The site on this HepT-like domain-containing protein, from unclassified Caldilineaceae, poses a mixed chemical problem. Leucines and phenylalanines lie among charges of both signs on a mostly helical surface, so a binder has to cover nonpolar patches while accommodating their polar neighbors. The starting design is an 83-residue minibinder. All structures and changes in binding described here are computed, not measured.

Target sequence: MDTQEFLSLESDISTQLAVIDNVFVDIEDRTQGFDISDTRHVESVAYQIHNAYSATEELLRLIANYFENQIGDAPRWHSALLRRMTQPVPGVRPALLTKEAFLLLDTLRGFRHFFRHAYASTIDPTLLQANLQVARQAHSLLHRDISDFLDQLRPAK

Starting binder: RRRLAELGPDELTDEDLDRFLGEDDGLANVIRWFRENFAAGGDPNAIRLVDEFSRLAREADLDDQVALARDSLFALQVVLANQ

The predicted pose of the binder on its target:
Amino acid sequence: MDTQEFLSLESDISTQLAVIDNVFVDIEDRTQGFDISDTRHVESVAYQIHNAYSATEELLRLIANYFENQIGDAPRWHSALLRRMTQPVPGVRPALLTKEAFLLLDTLRGFRHFFRHAYASTIDPTLLQANLQVARQAHSLLHRDISDFLDQLRPAK
Amino acid sequence: RRRLAELGPDELTDEDLDRFLGEDDGLANVIRWFRENFAAGGDPNAIRLVDEFSRLAREADLDDQVALARDSLFALQVVLANQ
């Protein structure tokens, strides 16, 4: 990857990471002293966990578009974006996500499904607390994995 | 490689979920396994979690079933640890 292309990618990633980081700032604000027995608080936090996952998925699509449009294997992998990002594309890019980050993010993808189909009535408080823990860990690992990914792509000179 | 029925509630790995759900009757087998290992004792949180998983997963494709199962398993293991 040439220097100008790398700097463009790094800038786009940084911008989307800032969006993700801001969603997590809001998650922490909403969880300070929140009442787990109040369905409005539970739904308010669940909504932002859903947004954090969606913003992360947008980051993954942004990165995929830099590399994978050139390879043309999209039909087989289109519905498996998270899994594709755990695999290197030889001669094109390293793996983006570690297995650990993949498992946490896939858990949040499952939670998004619960949230969207819960008929807007009640998110299970135990499920919410578990996913809040998962989301926080995923956020930390995402930063680490993105940093490692960019270091592997950085032009030597 | 161990069969699903041979695993206790703390022995199922995340990689195992992909494999078991992809097998013939995979969803039914995983739902039964969740019930037997987490809900059979009557814990209302475990029963509710397994019931919601079952309801949503029946209308999902395999990829979404895996994600739902991963989330449900983590939450069910937390319920078990708090008993």

Each variant mutates the reference, the best binder so far, and is compared with it.

## Variant 1: L49Y and D64E

Binder L49, in helix 3, rests against target D124 and L127, while D64, in helix 4, pairs with target R109 and touches H113. Predicted binding is worse than that of the reference. No reliable pose emerges, and either larger side chain could be responsible.

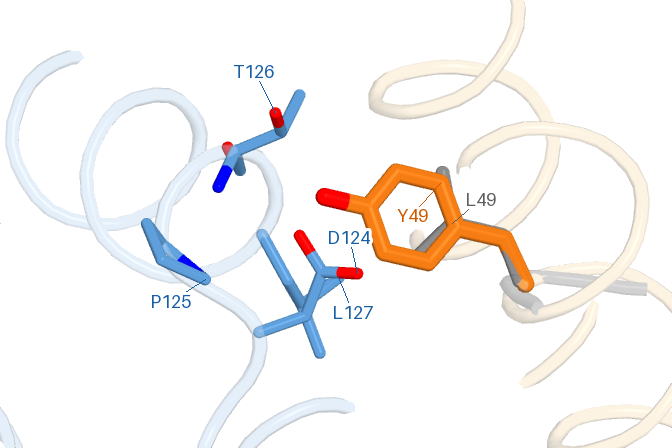
L49Y overlaid on the reference pose near target D124 and L127, with the old side chain gray, the new one orange and target residues blue. Only one of the repeated predictions is pictured each time, with dashes for its possible hydrogen bonds; a bond that most other predictions lack is treated as absent in the text.

## Variant 2: E15D and V66M

E15, in helix 1, forms a salt bridge with target K99, and V66, in helix 4, grazes target D106. The predicted effect on binding is negative. Without a dependable structure, the cause remains open.

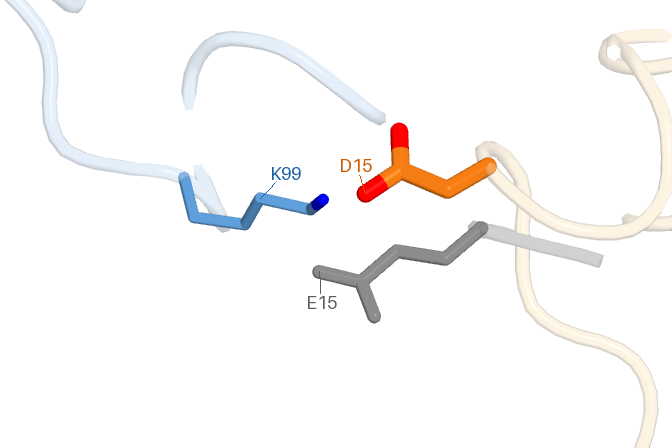
E15D beside target K99.

## Variant 3: E52I and A67Y

E52, in helix 3, brushes target F114, while A67, in helix 4, lies against target D106 and R109. With these mutations, binding is expected to weaken. The pose is uncertain, but tyrosine may need more room than alanine leaves.

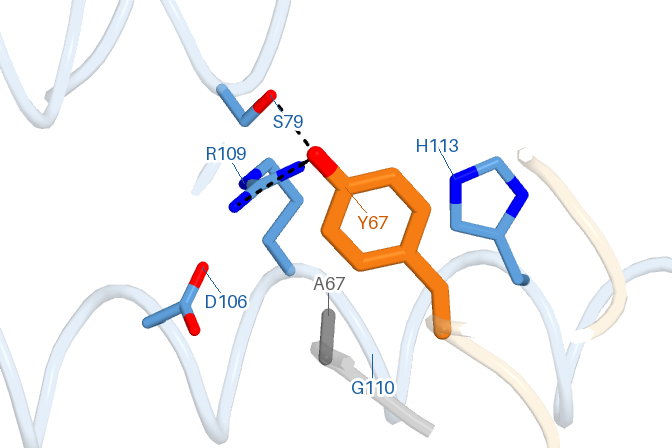
A67Y among target D106, R109 and H113.

## Variant 4: E52Q and A75I

E52 has only its light contact with target F114, and A75, in helix 4, sits on target L127. The modelled interface ranks below the reference. Branched isoleucine might crowd that leucine, though no trustworthy pose separates the two effects.

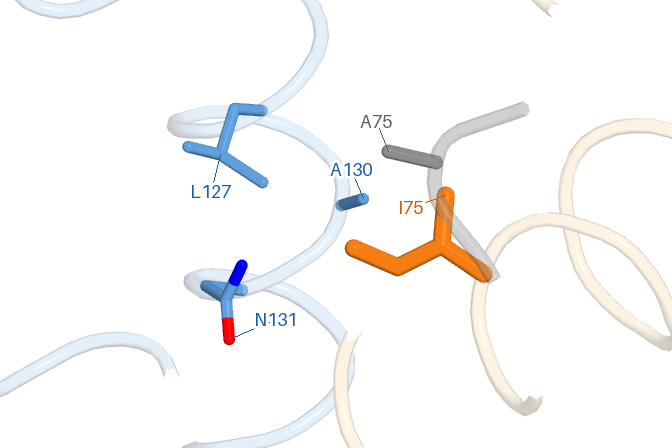
A75I near target L127, A130 and N131.

## Variant 5: A60N and V78T

Loop residue A60 makes no lasting target contact, and V78, in helix 4, just reaches target T126. Predicted binding is flat, so the reference stays. The geometry is unresolved, but these peripheral positions plausibly tolerate polar groups.

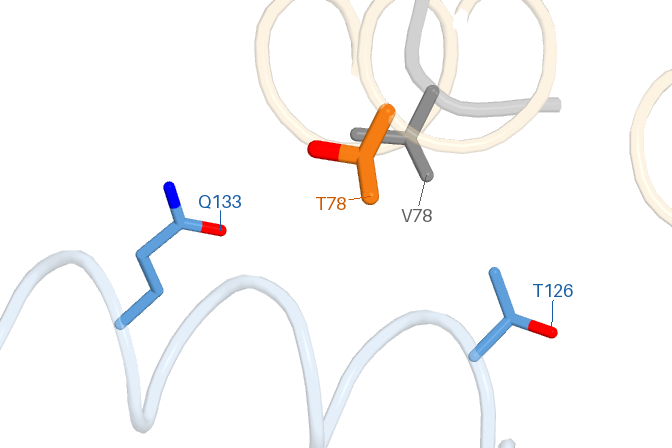
V78T near target T126 and Q133.

## Variant 6: R70V

R70, in helix 4, forms a salt bridge with target D106 and lies along L103 and T107, close to the like charge of target R83. Computed binding is poorer than that of the reference. No clear pose results, but losing the bridge and long side chain probably outweighs any relief from repulsion.

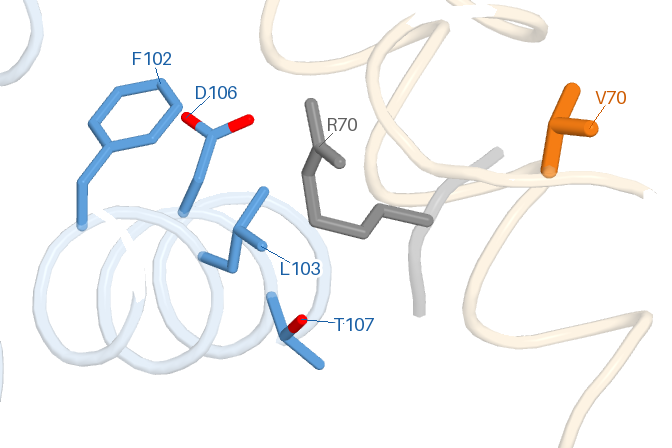
R70V overlaid on the reference pose near target L103, D106 and T107.

## Variant 7: R48E and E52R

In helix 3, R48 pairs with target D124 and E52 skims target F114. Reversing both charges has a negative predicted effect. Glutamate facing target D124 would plausibly be repelled, although the pose is unreliable and E52R may contribute.

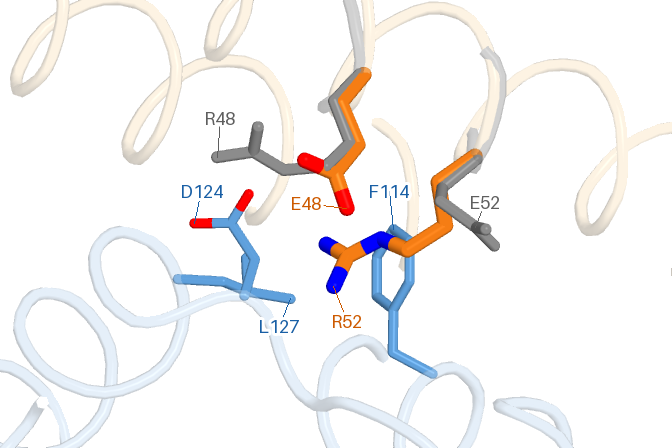
R48E and E52R overlaid on the reference pose near target F114, D124 and L127.

## Variant 8: R70Y

This mutation again replaces the arginine paired with target D106. With tyrosine there, binding is predicted to weaken. Its placement is uncertain, but losses with both small and large neutral residues suggest that arginine's charge matters.

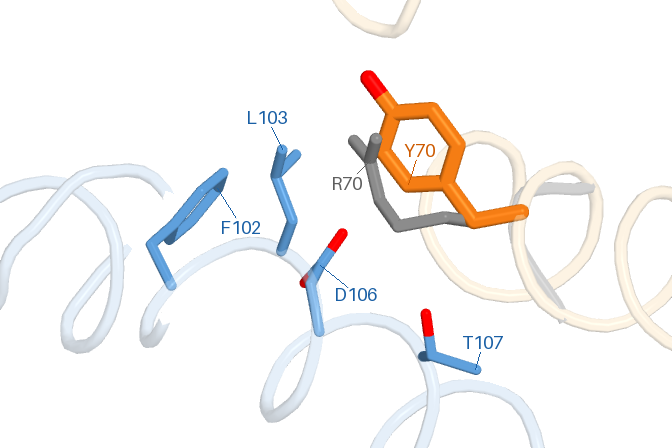
R70Y overlaid on the reference pose near target F102, L103 and D106.

## Variant 9: A67L and D71S

A67 touches target D106 and R109. D71, also in helix 4, nestles against target T107, G110, F111 and F114, hydrogen bonding to N131 and the F111 backbone. The computed interface is less favorable than the reference. Lacking a firm pose, crowding by leucine cannot be distinguished from loss of aspartate contacts.

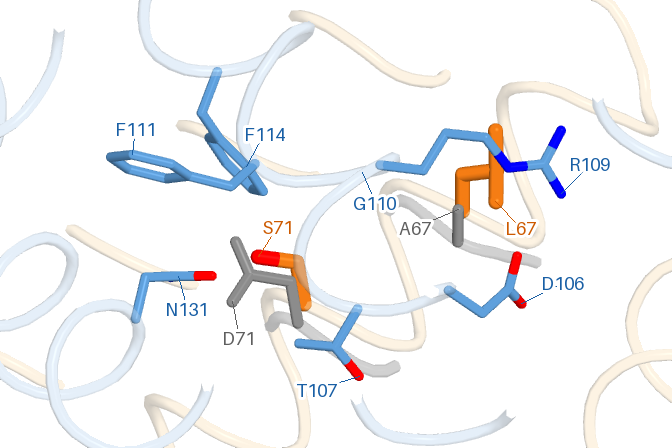
A67L and D71S with target D106, R109, F111 and N131.

## Variant 10: D18E and A60S

D18, in helix 1, forms a salt bridge with target R83, while A60 has no regular target partner. Predicted binding goes up, and this variant becomes the reference.

E18 keeps the bridge, S60 still makes no stable contact, and binder L68 gains contact with target G110. Glutamate's extra reach may ease the charge pairing, but neither mutation is tested alone.

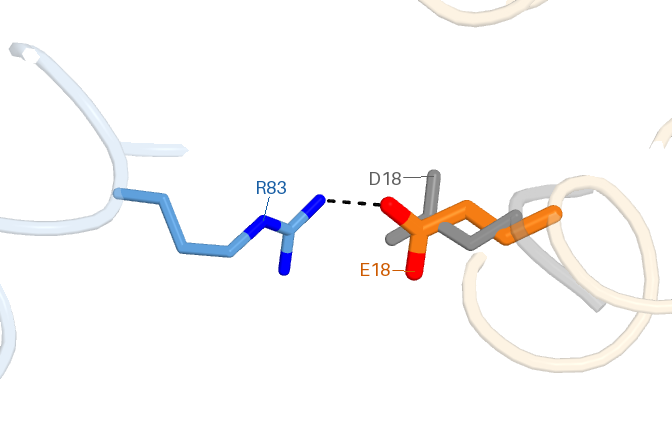
D18E beside target R83.

## Variant 11: A67R

In the new reference, A67 rests against target R109. Predicted binding with arginine is far worse. No convincing pose forms, but every larger residue tried here accompanies a loss, suggesting limited space. Repulsion from target R109 may add to the cost.

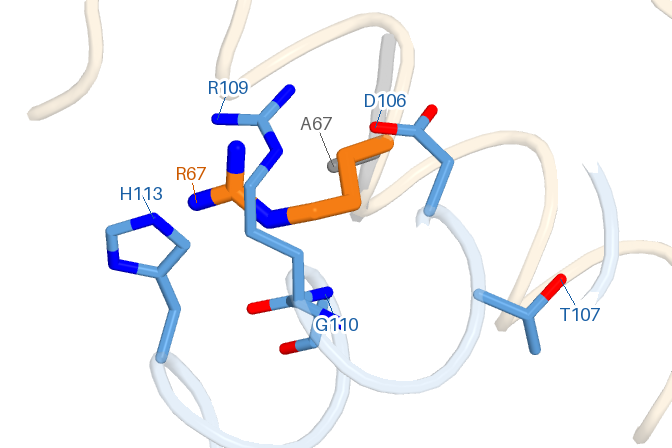
A67R overlaid on the reference pose near target D106, R109 and H113.

## Variant 12: D14P

D14, in helix 1, lies against target L103. The predicted effect of proline is strongly positive, and it is carried forward.

P14 only grazes that leucine. Elsewhere, binder D63 gains a salt bridge with target R83, binder A67 regains contact with target D106, and binder R55 loses a hydrogen bond to the target H117 backbone. Local contacts do not explain so large a gain. Proline may stiffen the backbone or help by removing a charge beside a nonpolar residue.

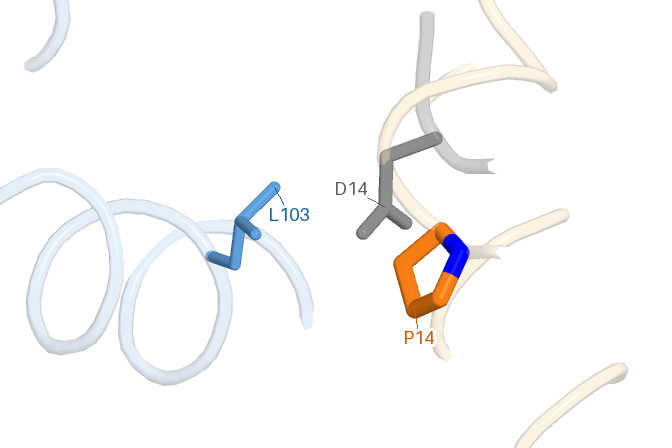
D14P beside target L103.

## Variant 13: E52I and D64N

E52 lightly touches target F114, and D64 pairs with target R109. If both acids are replaced, binding is expected to weaken sharply. The pose is unresolved, but neutral asparagine cannot keep the salt bridge. E52I, present in an earlier loss, may share the blame.

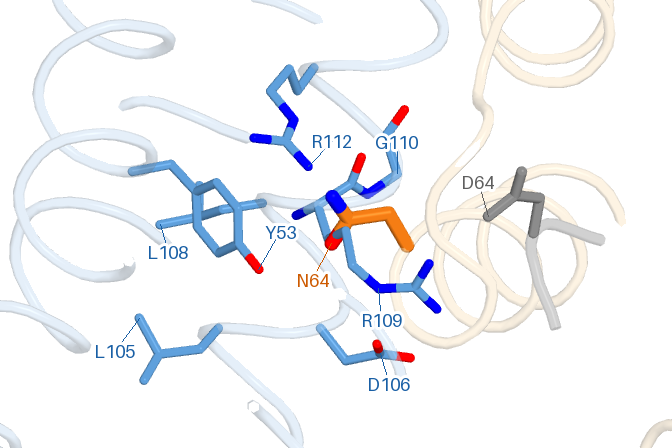
D64N overlaid on the reference pose near target D106, R109 and R112.

## Variant 14: N45T and D71S

N45, in helix 3, brushes target T126, while D71 sits against target T107, G110, F111 and F114 and hydrogen bonds to N131 and the F111 backbone. The modelled interface ranks far above the reference, and both mutations are kept.

S71 retains target G110, F114 and the N131 bond but gives up T107 and F111. T45 skims target D124 and T126. Binder A75 and V78 settle onto target T126, while binder R70 leaves target L103. Serine may avoid the cost of burying a charge, although N45T could also contribute. In hindsight, A67L is the likelier problem in variant 9.

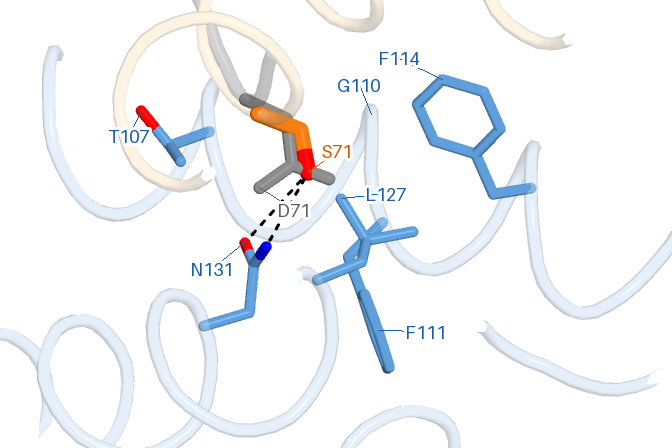
D71S among target G110, F111, F114 and N131.

## Variant 15: F53D and L68I

F53, in helix 3, scarcely reaches target F114, whereas L68, in helix 4, covers target G110, H113 and F114. Predicted binding drops steeply, with no dependable pose. Aspartate may disturb the binder's own nonpolar packing, and isoleucine's branching may fit the target less well.

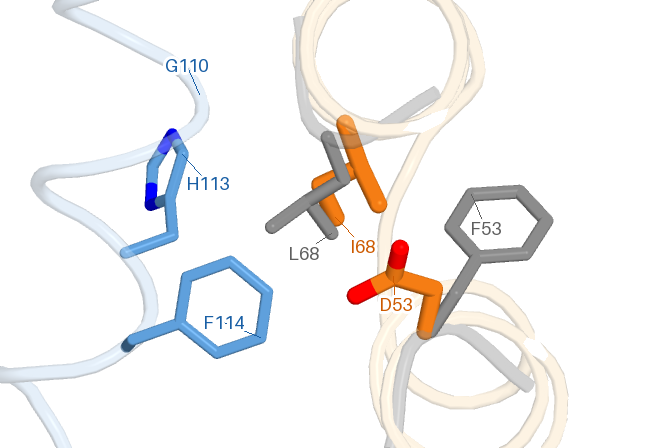
F53D and L68I with target G110, H113 and F114.

## Variant 16: E15D and W33F

E15 pairs with target K99 and touches L103, while W33, in helix 2, has no consistent target contact. Predicted binding is on par with the reference, and neither mutation is kept.

D15 preserves both contacts, F33 stays off the interface, and binder D64 gains contact with target H113. Either acid seems adequate here, which casts suspicion on V66M in variant 2.

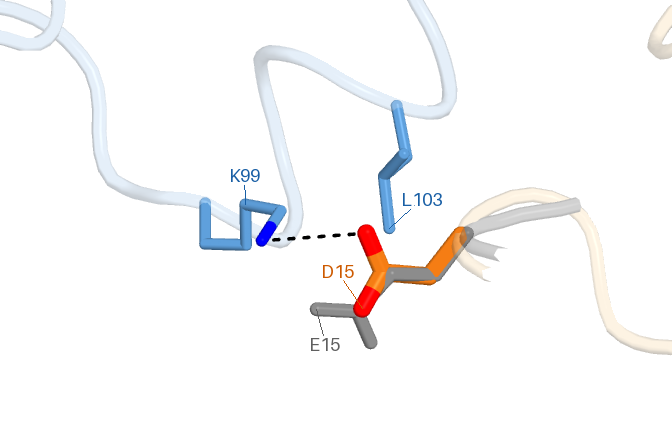
E15D with target K99 and L103.

## Variant 17: L56F and L68F

L56, in helix 3, lies on target F114 and H117, and L68 on target G110, H113 and F114. The computed effect on binding is strongly negative.

F56 now meets target H113 and F114, and F68 meets target F114 and L127. Binder R70 regains target L103, but binder E15 loses its bridge to target K99, and binder A67 and S71 lose target R109 and G110, respectively. The larger rings probably shift the binder out of its close fit.

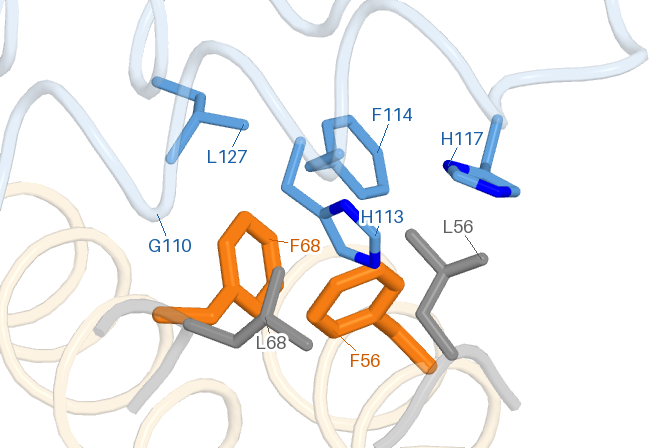
L56F and L68F around target H113, F114, H117 and L127.

## What the target wants

The best design is variant 14, which carries D14P, D18E, N45T, A60S and D71S. It has a confidently modelled interface and is predicted to bind far better than the start.

Final binder: RRRLAELGPDELTPEDLERFLGEDDGLANVIRWFRENFAAGGDPTAIRLVDEFSRLARESDLDDQVALARSSLFALQVVLANQ

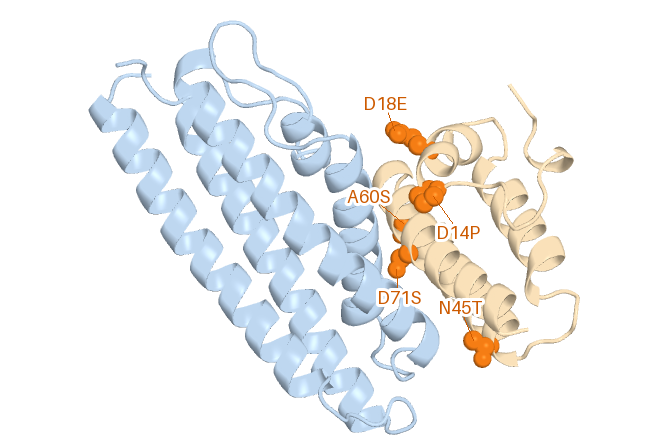
The final complex, with the target pale blue, the binder pale orange and side chains that differ from the start as orange spheres.

The predictions favor a compact central interface on binder helices 3 and 4. Leucines at 56 and 68 cover target F114, while L49 and a small A75 meet target L127. Position 67 does best as alanine, and serine at 71, introduced alongside T45, supplies an uncharged hydrogen bond to target N131.

Around this center, the predictions favor complementary charges: acids at binder 15, 18 and 64 facing target K99, R83 and R109, and arginines at binder 48 and 70 facing target D124 and D106. Proline at 14 is the only gain traced to a single mutation.

The clearest changes to avoid are enlarging A67 and replacing R70 with a neutral residue. Paired mutations also argue, less directly, against aromatic replacements for the interface leucines and against removing or reversing the charges in salt bridges.